# Which side chains suit a binder for Actinotalea ester cyclase?

The target is ester cyclase from Actinotalea.

Target sequence (possibly one domain of the protein): MAEATSHSHALYRRWLEELWNGTPEAAHELVTEDFAGYWPDRTVRGPAELAEVVAQTQQMFTDLTFALAVGPVVEGDLVAGRWIGSGASPEGAVRFAGNDLVRVRDGRIVEYWVGTVTLG

Starting binder sequence: RRVRFTTNFLFGLEIELDIDVDNVNDYDIRIRPPREPVENSAEEVEEALEAIENLLENGDLSERSRRFFRGLYYQLRSLYRDLERRRQ

Structure prediction before any mutation:
Amino acid sequence: MAEATSHSHALYRRWLEELWNGTPEAAHELVTEDFAGYWPDRTVRGPAELAEVVAQTQQMFTDLTFALAVGPVVEGDLVAGRWIGSGASPEGAVRFAGNDLVRVRDGRIVEYWVGTVTLG
Amino acid sequence: RRVRFTTNFLFGLEIELDIDVDNVNDYDIRIRPPREPVENSAEEVEEALEAIENLLENGDLSERSRRFFRGLYYQLRSLYRDLERRRQ
């Protein structure tokens, strides 16, 4: 129980640090083959598509950083967390935030839901 | 002729793009905080993809702008794929 909760906390931190702040290839270690990620207007399926999305985002913005702001909070197979993202586009600095809900299965992320908001 | 396109970036930012397809160096891009979600048709996204591809191939872009538009191009391909899945 406590060990499984600790693993889920660590897995969510790796989602931010190893994937989004790190390398797109980490997707293959962090999510299941049947991963489904639900962004407001699209679905991302499987580790390869997730790696593509991360790479594309890192390509669009320099100094891209996702910082954990609240949580994570773990209940059963679910993890909730809030992050603040920042970076630079050719048009200038950007900041945004997201609230994540993650489902964990067999030590990996199987489902991801994000809601995003402006900071300001 | 100008292609004018608005969409949401994956994490909620609104991206507005305006490209003169007859003179691709005459373009504007704006990135704004999220407002109402933008609904795009597959046809709108396809037109934007063609305009961006033309800009990448023929435009006089800085390396930073080129990286931005290349990333945007592939994100829009992903959006196009998702829109086509929903229609089936």
């Amino acid at each position: 129980m406590a060990e499984a909760t600790s693993h889920s906390h660590a897995l969510y931190r790796r989602w931010l640090e190893e994937l989004w702040n790190g390398t797109p290839e980490a997707a293959h270690e962090l999510v299941t083959e049947d991963f489904a990620g639900y962004w407001p207007d699209r679905t991302v399926r499987g580790p390869a598509e997730l790696a593509e999305v991360v790479a594309q985002t890192q390509q669009m913005f320099t100094d891209l950083t996702f910082a954990l702001a609240v949580g994570p909070v773990v209940e059963g197979d679910l993890v909730a967390g809030r992050w603040i993202g920042s970076g630079a586009s050719p048009e200038g600095a950007v900041r945004f935030a997201g609230n994540d809900l993650v489902r964990v299965r067999d030590g990996r992320i199987v489902e991801y839901w994000v809601g995003t908001v402006t900071l300001g | 002729r100008r292609v004018r396109f608005t969409t949401n970036f994956l994490f909620g930012l609104e991206i507005e793009l305006d490209i003169d397809v007859d003179n691709v160096n005459d373009y504007d891009i704006r990135i704004r905080p999220p407002r109402e979600p933008v609904e795009n048709s597959a046809e709108e996204v396809e037109e934007a993809l063609e305009a961006i591809e033309n800009l990448l191939e023929n435009g006089d872009l800085s390396e930073r702008s080129r990286r931005f538009f290349r990333g945007l191009y592939y994100q829009l391909r992903s959006l196009y794929r998702d829109l086509e899945r929903r229609r089936q």

Every structure and every binding outcome below is a prediction computed from modelled complexes of target and binder, not a measurement.

## Trial 1: valine in place of Phe68, proline in place of Gly71, tyrosine in place of Arg85

Together, these three substitutions were expected to reduce affinity, so none entered the working design. All three positions lie on the binder's second helix. Phe68 had packed against the target's Met60 and Pro90; Val68 kept only a faint contact with Met60. Pro71 gained packing on the target's Gln56 and Met60, where Gly71 had made only slight contact. Arg85 had paired with the target's Glu49, and uncharged Tyr85 reached nothing steadily. The smaller side chain at 68 and the lost charge pair at 85 may both have contributed, but the trial cannot separate them.

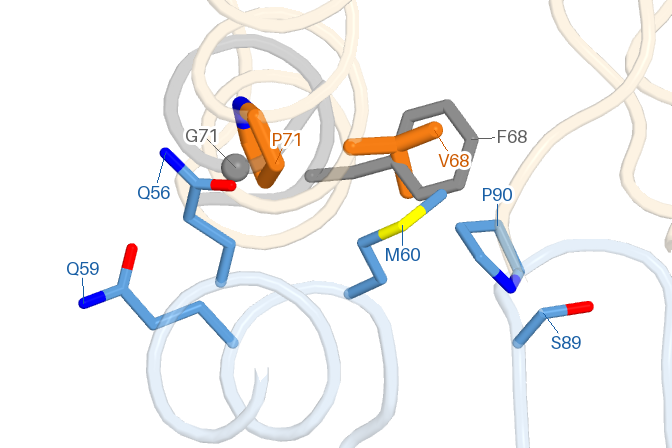
Close-up of valine in place of Phe68 and proline in place of Gly71, with the old side chains in gray, the new ones in orange and the target's Gln56, Gln59, Met60, Ser89 and Pro90 in blue. These views use one predicted model apiece and draw its polar contacts as dashes; the text goes by what most predictions agree on, which may be fewer bonds.

## Trial 2: tyrosine in place of Leu10, glutamate in place of Phe11, lysine in place of Leu13

Predicted binding was far weaker with this set, and the working design stayed as it was. Leu10 and Phe11 sit in a binder loop, and Leu13 on its second strand. Tyr10 kept Leu10's packing on the target's Trp39, Arg42 and Val53 and added a backbone hydrogen bond to Trp39. Phe11 had been surrounded by the target's Trp20, Trp39, Phe66, Trp83 and Phe96; of these, Glu11 kept only Phe96, though its backbone gained a hydrogen bond to Thr116. Lys13 exchanged Val94 for Phe61 and stayed on Phe96. A likely reason for the large drop is that charged side chains suit this aromatic, greasy surface poorly, but the set was tested only as a whole.

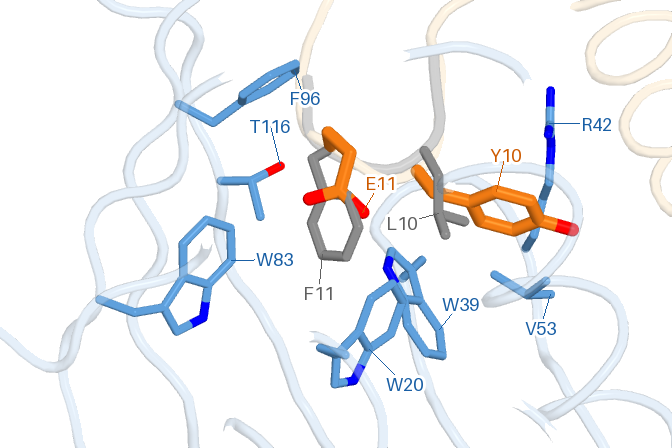
Close-up of glutamate in place of Phe11 and tyrosine in place of Leu10, with the target's Trp20, Trp39, Arg42, Val53, Trp83, Phe96 and Thr116.

## Trial 3: tryptophan in place of Phe68

This single substitution on the second helix was predicted to destabilize the complex, and Phe68 was retained. Trp68 kept the packing on the target's Met60 and Pro90 and added Ser89. Elsewhere, the binder's Phe11 moved from the target's Trp39 to Thr57. More contact at 68 therefore did not mean better predicted binding. Since smaller valine had also been part of a losing set, phenylalanine's size may simply suit this spot, though that is an inference.

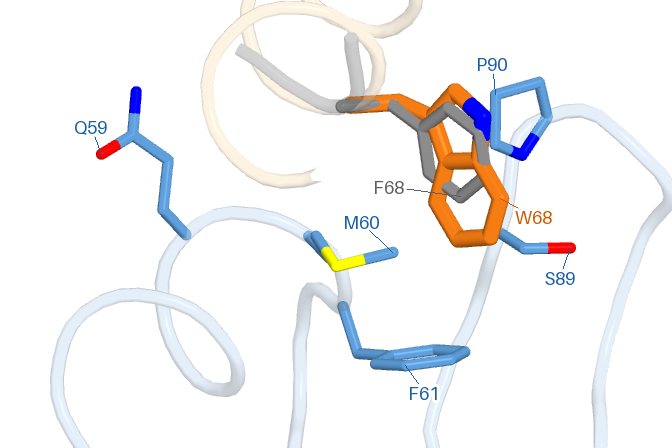
Close-up of tryptophan in place of Phe68, with the target's Gln59, Met60, Phe61, Ser89 and Pro90.

## Trial 4: leucine in place of Gly71, tyrosine in place of Asp82, glutamate in place of Arg86

The trio was predicted to destabilize the complex severely and was not kept. All three residues are on the second helix. Gly71 had lain lightly against the target's Gln56, Gln59 and Met60. Asp82 had packed on Arg42 and hydrogen-bonded to the backbone of Thr43, while Arg86 had done the same to the backbone of Asp41. With the replacements, the model could not place these residues reliably enough for new contacts to be read. Two of the changes altered charge and one added bulk, but nothing here shows which mattered.

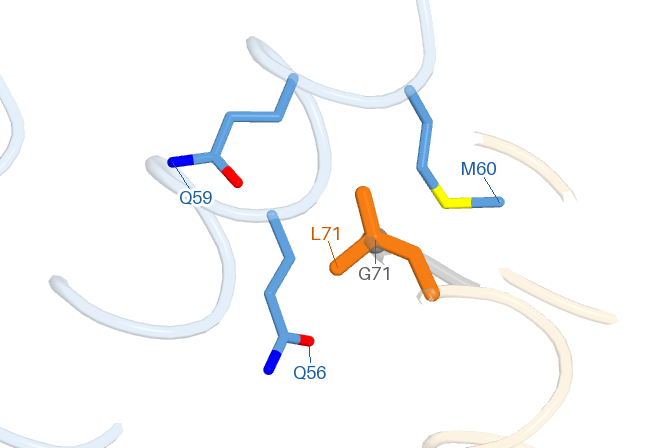
Close-up of leucine in place of Gly71, with the target's Gln56, Gln59 and Met60.

## Trial 5: methionine in place of Leu10, alanine in place of Leu79, lysine in place of Arg85

Predicted binding was essentially unchanged, and the working design was not altered. In the loop, Met10 held on to the target's Trp39 and Val53 but lost Arg42. On the second helix, Ala79 gave up Leu79's faint contacts with Asp41 and Arg42, and Lys85 no longer paired with Glu49. The binder's Gln75 also lost its hydrogen bonds to Arg42 and Thr57. Against this, Leu13 gained packing on Thr118 and Ile29 on Pro90. Those gains may have balanced the losses.

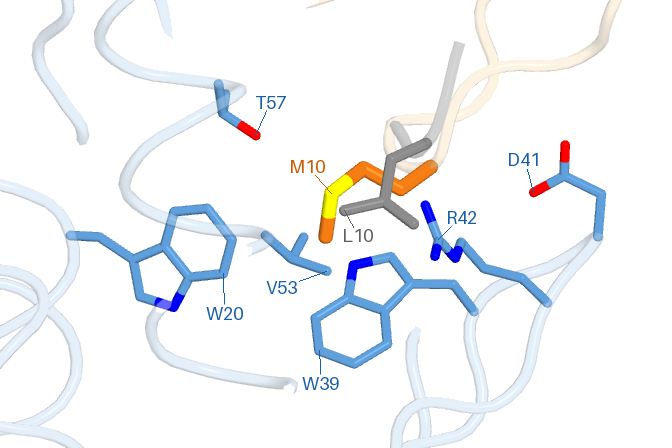
Close-up of methionine in place of Leu10, with the target's Trp20, Trp39, Asp41, Arg42, Val53 and Thr57.

## Trial 6: proline in place of Leu10, alanine in place of Pro34, tyrosine in place of Gln75

This combination was expected to leave affinity about where it was, and it was not carried forward. Pro10, in the loop, kept the target's Trp39 but lost Arg42 and Val53. Ala34, in another loop, lost slight contacts with Val117 and Thr118. On the second helix, Gln75 had packed on Gln56 and Met60 and hydrogen-bonded to Arg42 and Thr57; Tyr75 packed only on Gln56. The smaller reach of Pro10 may have hidden any benefit from another substitution, but this trial alone cannot show that.

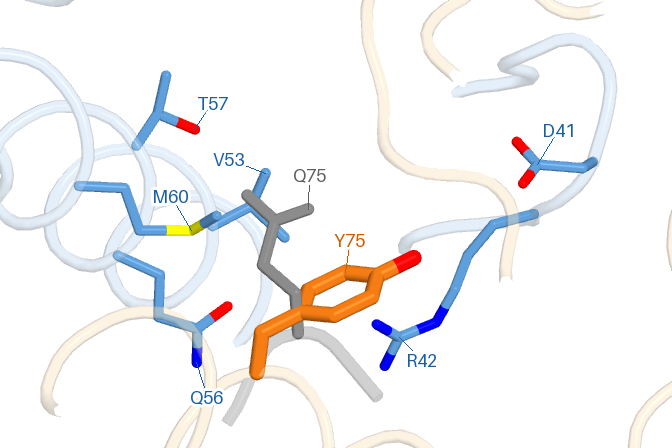
Close-up of tyrosine in place of Gln75, with the target's Asp41, Arg42, Val53, Gln56, Thr57 and Met60.

## Trial 7: glutamate in place of Arg64

Affinity was predicted to hold steady, and Arg64 stayed in the working design. This second-helix residue had hydrogen-bonded through its side chain to the backbone of the target's Ser89 while packing on Pro90. Glu64 lost the hydrogen bond but kept Pro90, and the binder's Arg67 came away from Gln59. The bond to Ser89 therefore seems to contribute little to predicted binding, and reversing the charge carried no visible penalty.

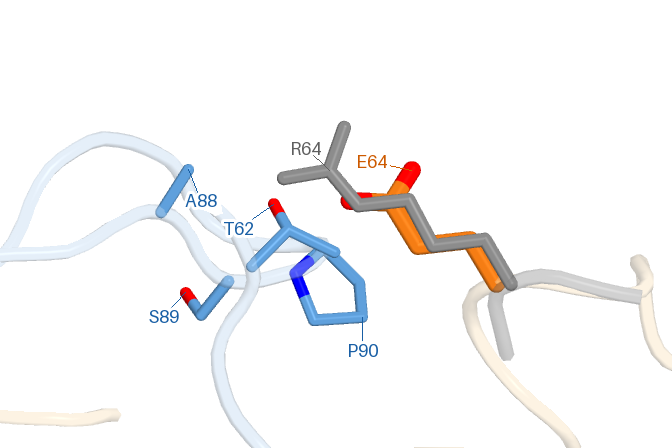
Close-up of glutamate in place of Arg64, with the target's Thr62, Ala88, Ser89 and Pro90.

## Trial 8: leucine in place of Pro33

Predicted binding became weaker, and the loop kept its proline. Pro33 had no steady contact with the target, whereas Leu33 packed on Thr118. The substitution thus added a contact and still lost ground. The contacts do not explain why.

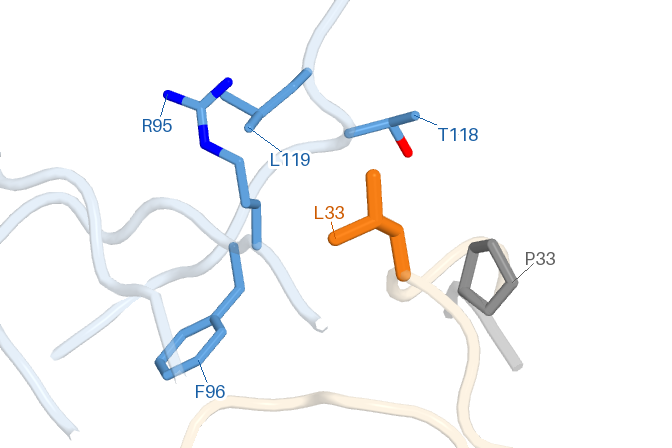
Close-up of leucine in place of Pro33, with the target's Arg95, Phe96, Thr118 and Leu119.

## Trial 9: phenylalanine in place of Leu10, glutamine in place of Arg64, glutamate in place of Arg86

No real change in affinity was predicted, so the working design remained the same. Phe10, in the loop, retained the target's Trp39, Arg42 and Val53 and added Val44. On the second helix, Gln64 preserved both the hydrogen bond to the backbone of Ser89 and the packing on Pro90. Glu86 lost Arg86's hydrogen bond to the backbone of Asp41. Elsewhere, the binder's Asp82 came off Arg42, while its Asn8 packed on Asp41. The extra contact from the larger Phe10 may have been offset by these losses.

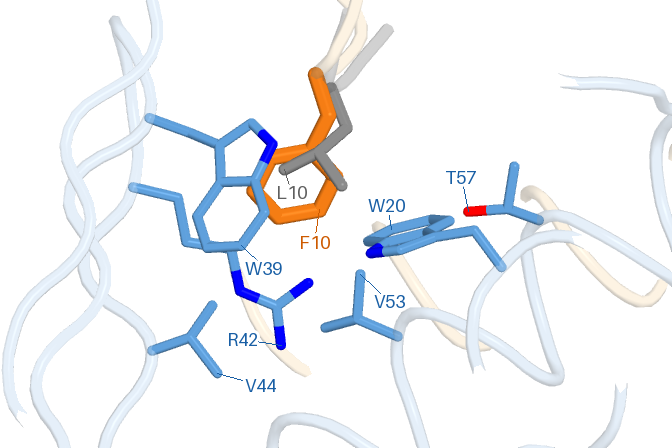
Close-up of phenylalanine in place of Leu10, with the target's Trp20, Trp39, Arg42, Val44, Val53 and Thr57.

## Trial 10: methionine in place of Phe9, valine in place of Leu13, glutamine in place of Arg85

As a set, these were expected to reduce affinity, and all three were dropped. On the first strand, Phe9 had packed on the target's Thr57, Met60 and Phe61; Met9 only grazed Asp41 and Met60. On the second strand, the smaller Val13 kept Phe96 but lost Val94. On the second helix, neutral Gln85 could not replace Arg85's salt bridge with Glu49. The loss of an aromatic ring at 9 is a plausible contributor, but its share is unknown.

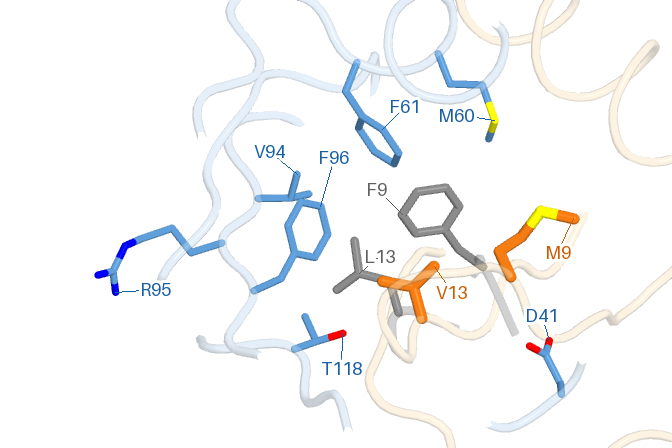
Close-up of methionine in place of Phe9 and valine in place of Leu13, with the target's Asp41, Met60, Phe61, Val94, Arg95, Phe96 and Thr118.

## Trial 11: glutamine in place of Gly71, valine in place of Tyr74, asparagine in place of Arg81

The complex was predicted to be strongly destabilized, and the working design did not change. All three positions are on the second helix. Gln71 made more contact than glycine had, packing on the target's Gln59 and Met60 and hydrogen-bonding to Gln59. Val74, however, lost Tyr74's packing on Gln56, and Asn81 lost Arg81's slight contacts with Glu49 and Glu52. The whole binder also shifted on the target, and Phe9 left Thr57. Extra bulk at 71 may have helped push the binder out of place, although the other two changes could have done so as well.

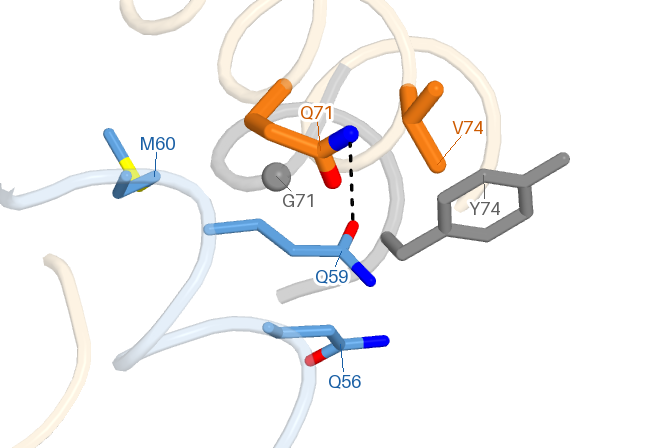
Close-up of glutamine in place of Gly71 and valine in place of Tyr74, with the target's Gln56, Gln59 and Met60.

## Trial 12: valine in place of Gly12

This second-strand substitution left predicted binding about level, and Gly12 was kept. Gly12 had only brushed the target's Thr116. Val12 packed on Phe96 and Thr116, and its backbone hydrogen-bonded to Thr118. At the same time, the neighbouring Phe11 gave up Trp20, Trp39 and Phe66 for Pro40 and Asp41. Valine's new contacts were probably paid for by Phe11's lost aromatic packing.

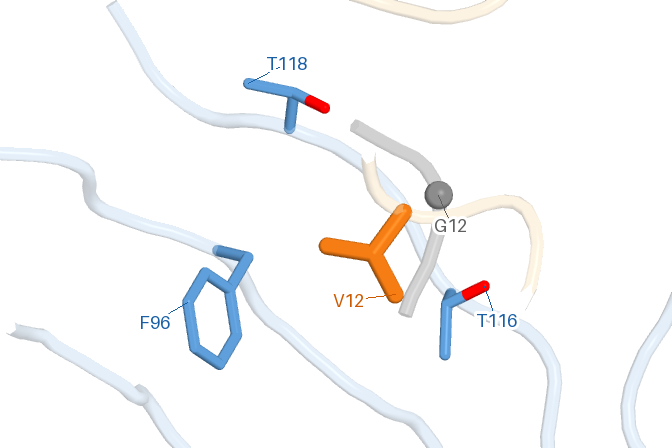
Close-up of valine in place of Gly12, with the target's Phe96, Thr116 and Thr118.

## Trial 13: glutamine in place of Leu72

Affinity was again expected to stay about the same, and Leu72 remained. Both side chains packed on the target's Met60 from the second helix. Elsewhere, Arg64 lost its hydrogen bond to Ser89, while Leu13 gained Thr118 and Ile29 gained Pro90. The position seems to tolerate a polar side chain that still covers Met60.

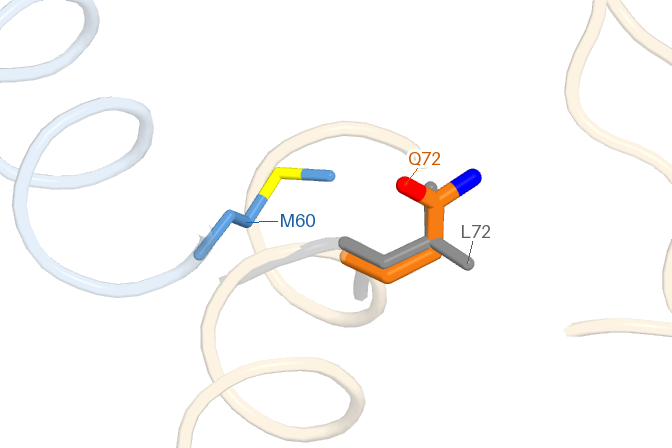
Close-up of glutamine in place of Leu72, with the target's Met60.

## Trial 14: valine in place of Phe11, glutamine in place of Pro34, aspartate in place of Gln75

The three substitutions together were predicted to be neutral and were not adopted. In the loop, the smaller Val11 kept the target's Phe66 and Phe96 but lost Trp20, Trp39 and Trp83. Gln34, also in a loop, made only slight contacts, as Pro34 had. On the second helix, Asp75 gave up Gln75's packing and hydrogen bonds but formed a salt bridge with Arg42. That pairing of opposite charges may have compensated for the lost aromatic packing at 11.

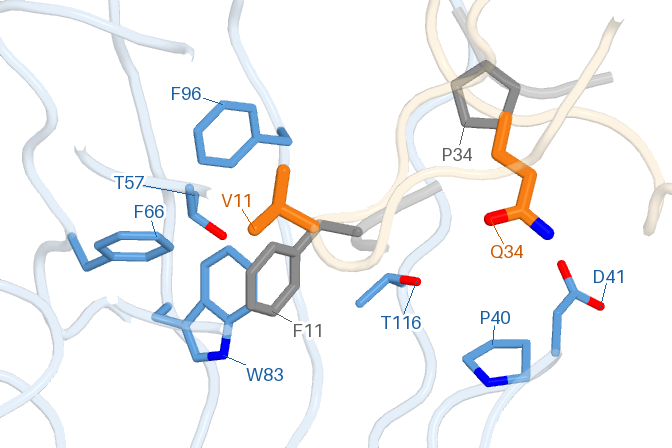
Close-up of valine in place of Phe11 and glutamine in place of Pro34, with the target's Pro40, Asp41, Thr57, Phe66, Trp83, Phe96 and Thr116.

## Trial 15: tyrosine in place of Gln75

Predicted binding was stronger, and Tyr75 joined the working design. On the second helix, Gln75 had hydrogen-bonded to the target's Arg42 and Thr57 and packed on Gln56 and Met60. Tyr75 gave up those bonds and Met60 but packed on both Arg42 and Gln56. Gly12's backbone also gained hydrogen bonds to Thr116 and Thr118, while Arg64, Arg67 and Asp82 each lost a contact. A broad aromatic ring against Arg42 probably suits this spot; in Trial 6, where Tyr75 did not pack on Arg42, no gain was predicted.

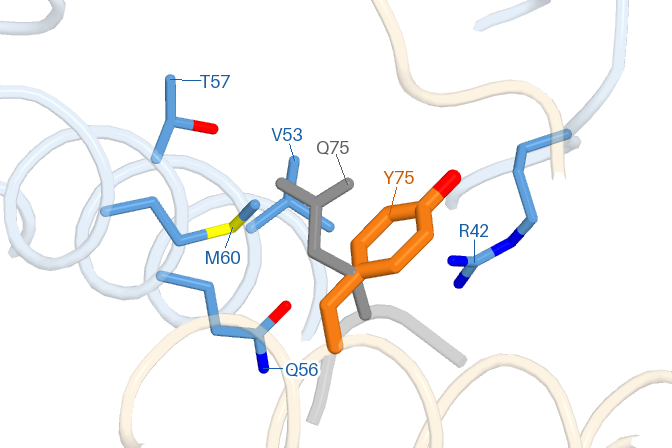
Close-up of tyrosine in place of Gln75, with the target's Arg42, Val53, Gln56, Thr57 and Met60.

## Trial 16: serine in place of Pro34, glutamine in place of Arg70, serine in place of Gly71

Affinity was expected to fall sharply, and the working design kept only Tyr75 as its change from the start. Ser34, in the loop, and Gln70, on the second helix, lost faint contacts with the target's Thr118 and Gln59 respectively. Ser71, next along the helix, packed on Met60. Farther away, Tyr75 came off Gln56, Ile29 left Pro90, and Arg67 lost its hydrogen bond to the backbone of Gln58. The direct changes look too small to account for the size of the drop, and the trial does not say which substitution set it off.

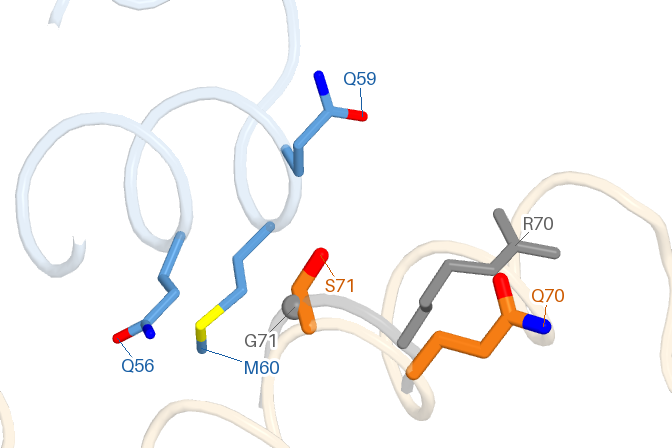
Close-up of serine in place of Gly71 and glutamine in place of Arg70, with the target's Gln56, Gln59 and Met60.

## Trial 17: tryptophan in place of Phe9, leucine in place of Ile31, lysine in place of Arg70

The set was predicted to stabilize the complex, and all three joined Tyr75 in the working design. On the first strand, Trp9 kept Phe9's packing on the target's Thr57, Met60 and Phe61 and extended it to Phe96. On the third strand, Leu31 packed on Phe61 and Glu91, where Ile31 had made only light contact. Lys70, on the second helix, packed on Gln59. These gains came despite the loss of Gly12's two backbone hydrogen bonds. The larger aromatic surface at 9 is a reasonable explanation, but the three effects were not separated.

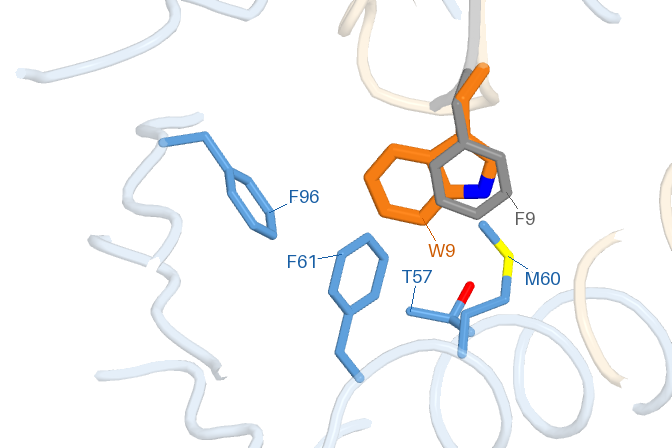
Close-up of tryptophan in place of Phe9, with the target's Thr57, Met60, Phe61 and Phe96.

## Trial 18: leucine in place of Ile29, arginine in place of Pro37, tyrosine in place of Leu79

This trio was expected to enhance affinity, and all three were added to the working design. Leu29, on the third strand, packed on the target's Pro90 as well as Glu91, which Ile29 had already touched. In a loop, Pro37 had made no steady contact; Arg37 formed a salt bridge with Asp41. On the second helix, Tyr79 packed on Arg42, which Leu79 had only grazed. Lys70 lost its packing on Gln59. The new opposite-charge pair and the added aromatic contact probably helped, in unknown proportions.

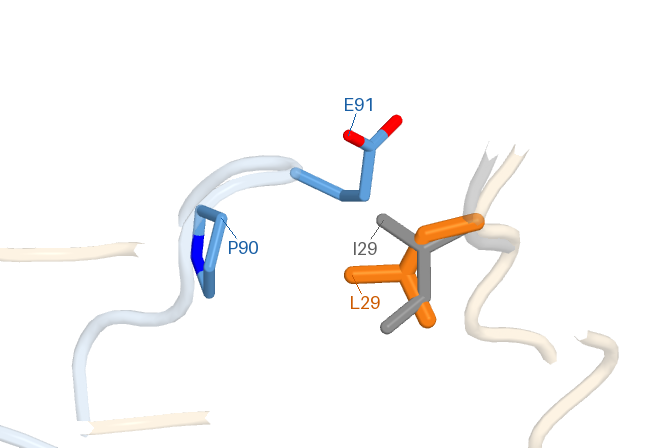
Close-up of leucine in place of Ile29, with the target's Pro90 and Glu91.

## Trial 19: valine in place of Ile15, methionine in place of Leu29, arginine in place of Lys70

Predicted binding was weaker, and the working design was left alone. On the second strand, the smaller Val15 lost Ile15's faint touch on the target's Met60. Met29 packed on Pro90 and Glu91 just as Leu29 had, and Arg70 grazed Gln59 as Lys70 had. Changes this small do not clearly explain the result.

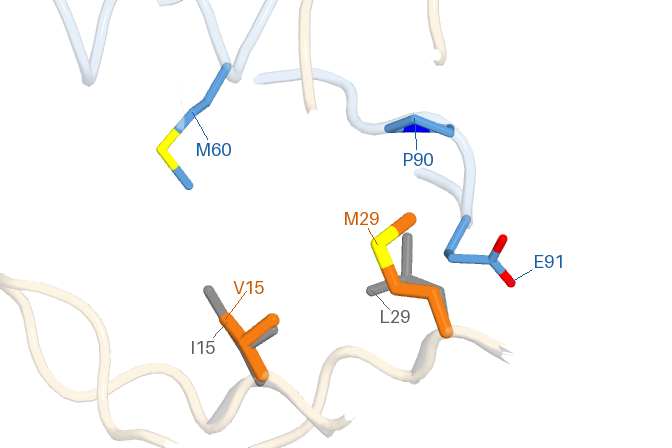
Close-up of methionine in place of Leu29 and valine in place of Ile15, with the target's Met60, Pro90 and Glu91.

## The final design

The best design overall was the one reached in Trial 18, carrying Trp9, Leu29, Leu31, Arg37, Lys70, Tyr75 and Tyr79. Its predicted binding was far stronger than that of the starting design.

Final binder sequence: RRVRFTTNWLFGLEIELDIDVDNVNDYDLRLRPPRERVENSAEEVEEALEAIENLLENGDLSERSRRFFKGLYYYLRSYYRDLERRRQ

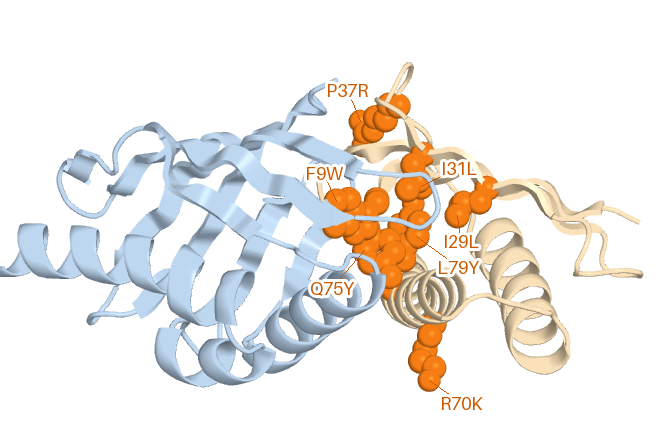
The whole final complex, with the target in pale blue, the binder in pale orange and the side chains that differ from the start as orange spheres.

## What this target wants from a binder

The predictions favor a broad greasy and aromatic contact bordered by charge pairs. At 9, a large aromatic side chain looks best: tryptophan was in a winning set and methionine in a losing one. Phe11 sits among the target's Trp20, Trp39, Phe66, Trp83 and Phe96. Glutamate there was part of a severe loss, while valine was part of a neutral set. Position 10 accepted several uncharged side chains without predicted gain. Leucine at 13, 29 and 31 belongs to the best design, though none of these was tested alone.

On the second helix, Phe68 is best left alone, since tryptophan by itself weakened predicted binding. Tyrosine at 75 has the clearest support, having helped on its own, and Tyr79 adds a second aromatic contact with the target's Arg42. Gly71 deserves caution: proline, leucine, glutamine and serine all appeared in losing sets, though always with other changes.

Around the edge, the final model pairs the binder's Arg37 with the target's Asp41, Arg81 with Glu52, Asp82 with Arg42, and Arg85 with Glu49. Matching these charges is sensible, but no pair was tested in isolation, and losing the one at 85 was neutral in one set. Positions 64 and 72 tolerated single changes, so they offer some freedom. Above all, more contact was not always better: Trp68 and Leu33 each added some and were still predicted to bind less well.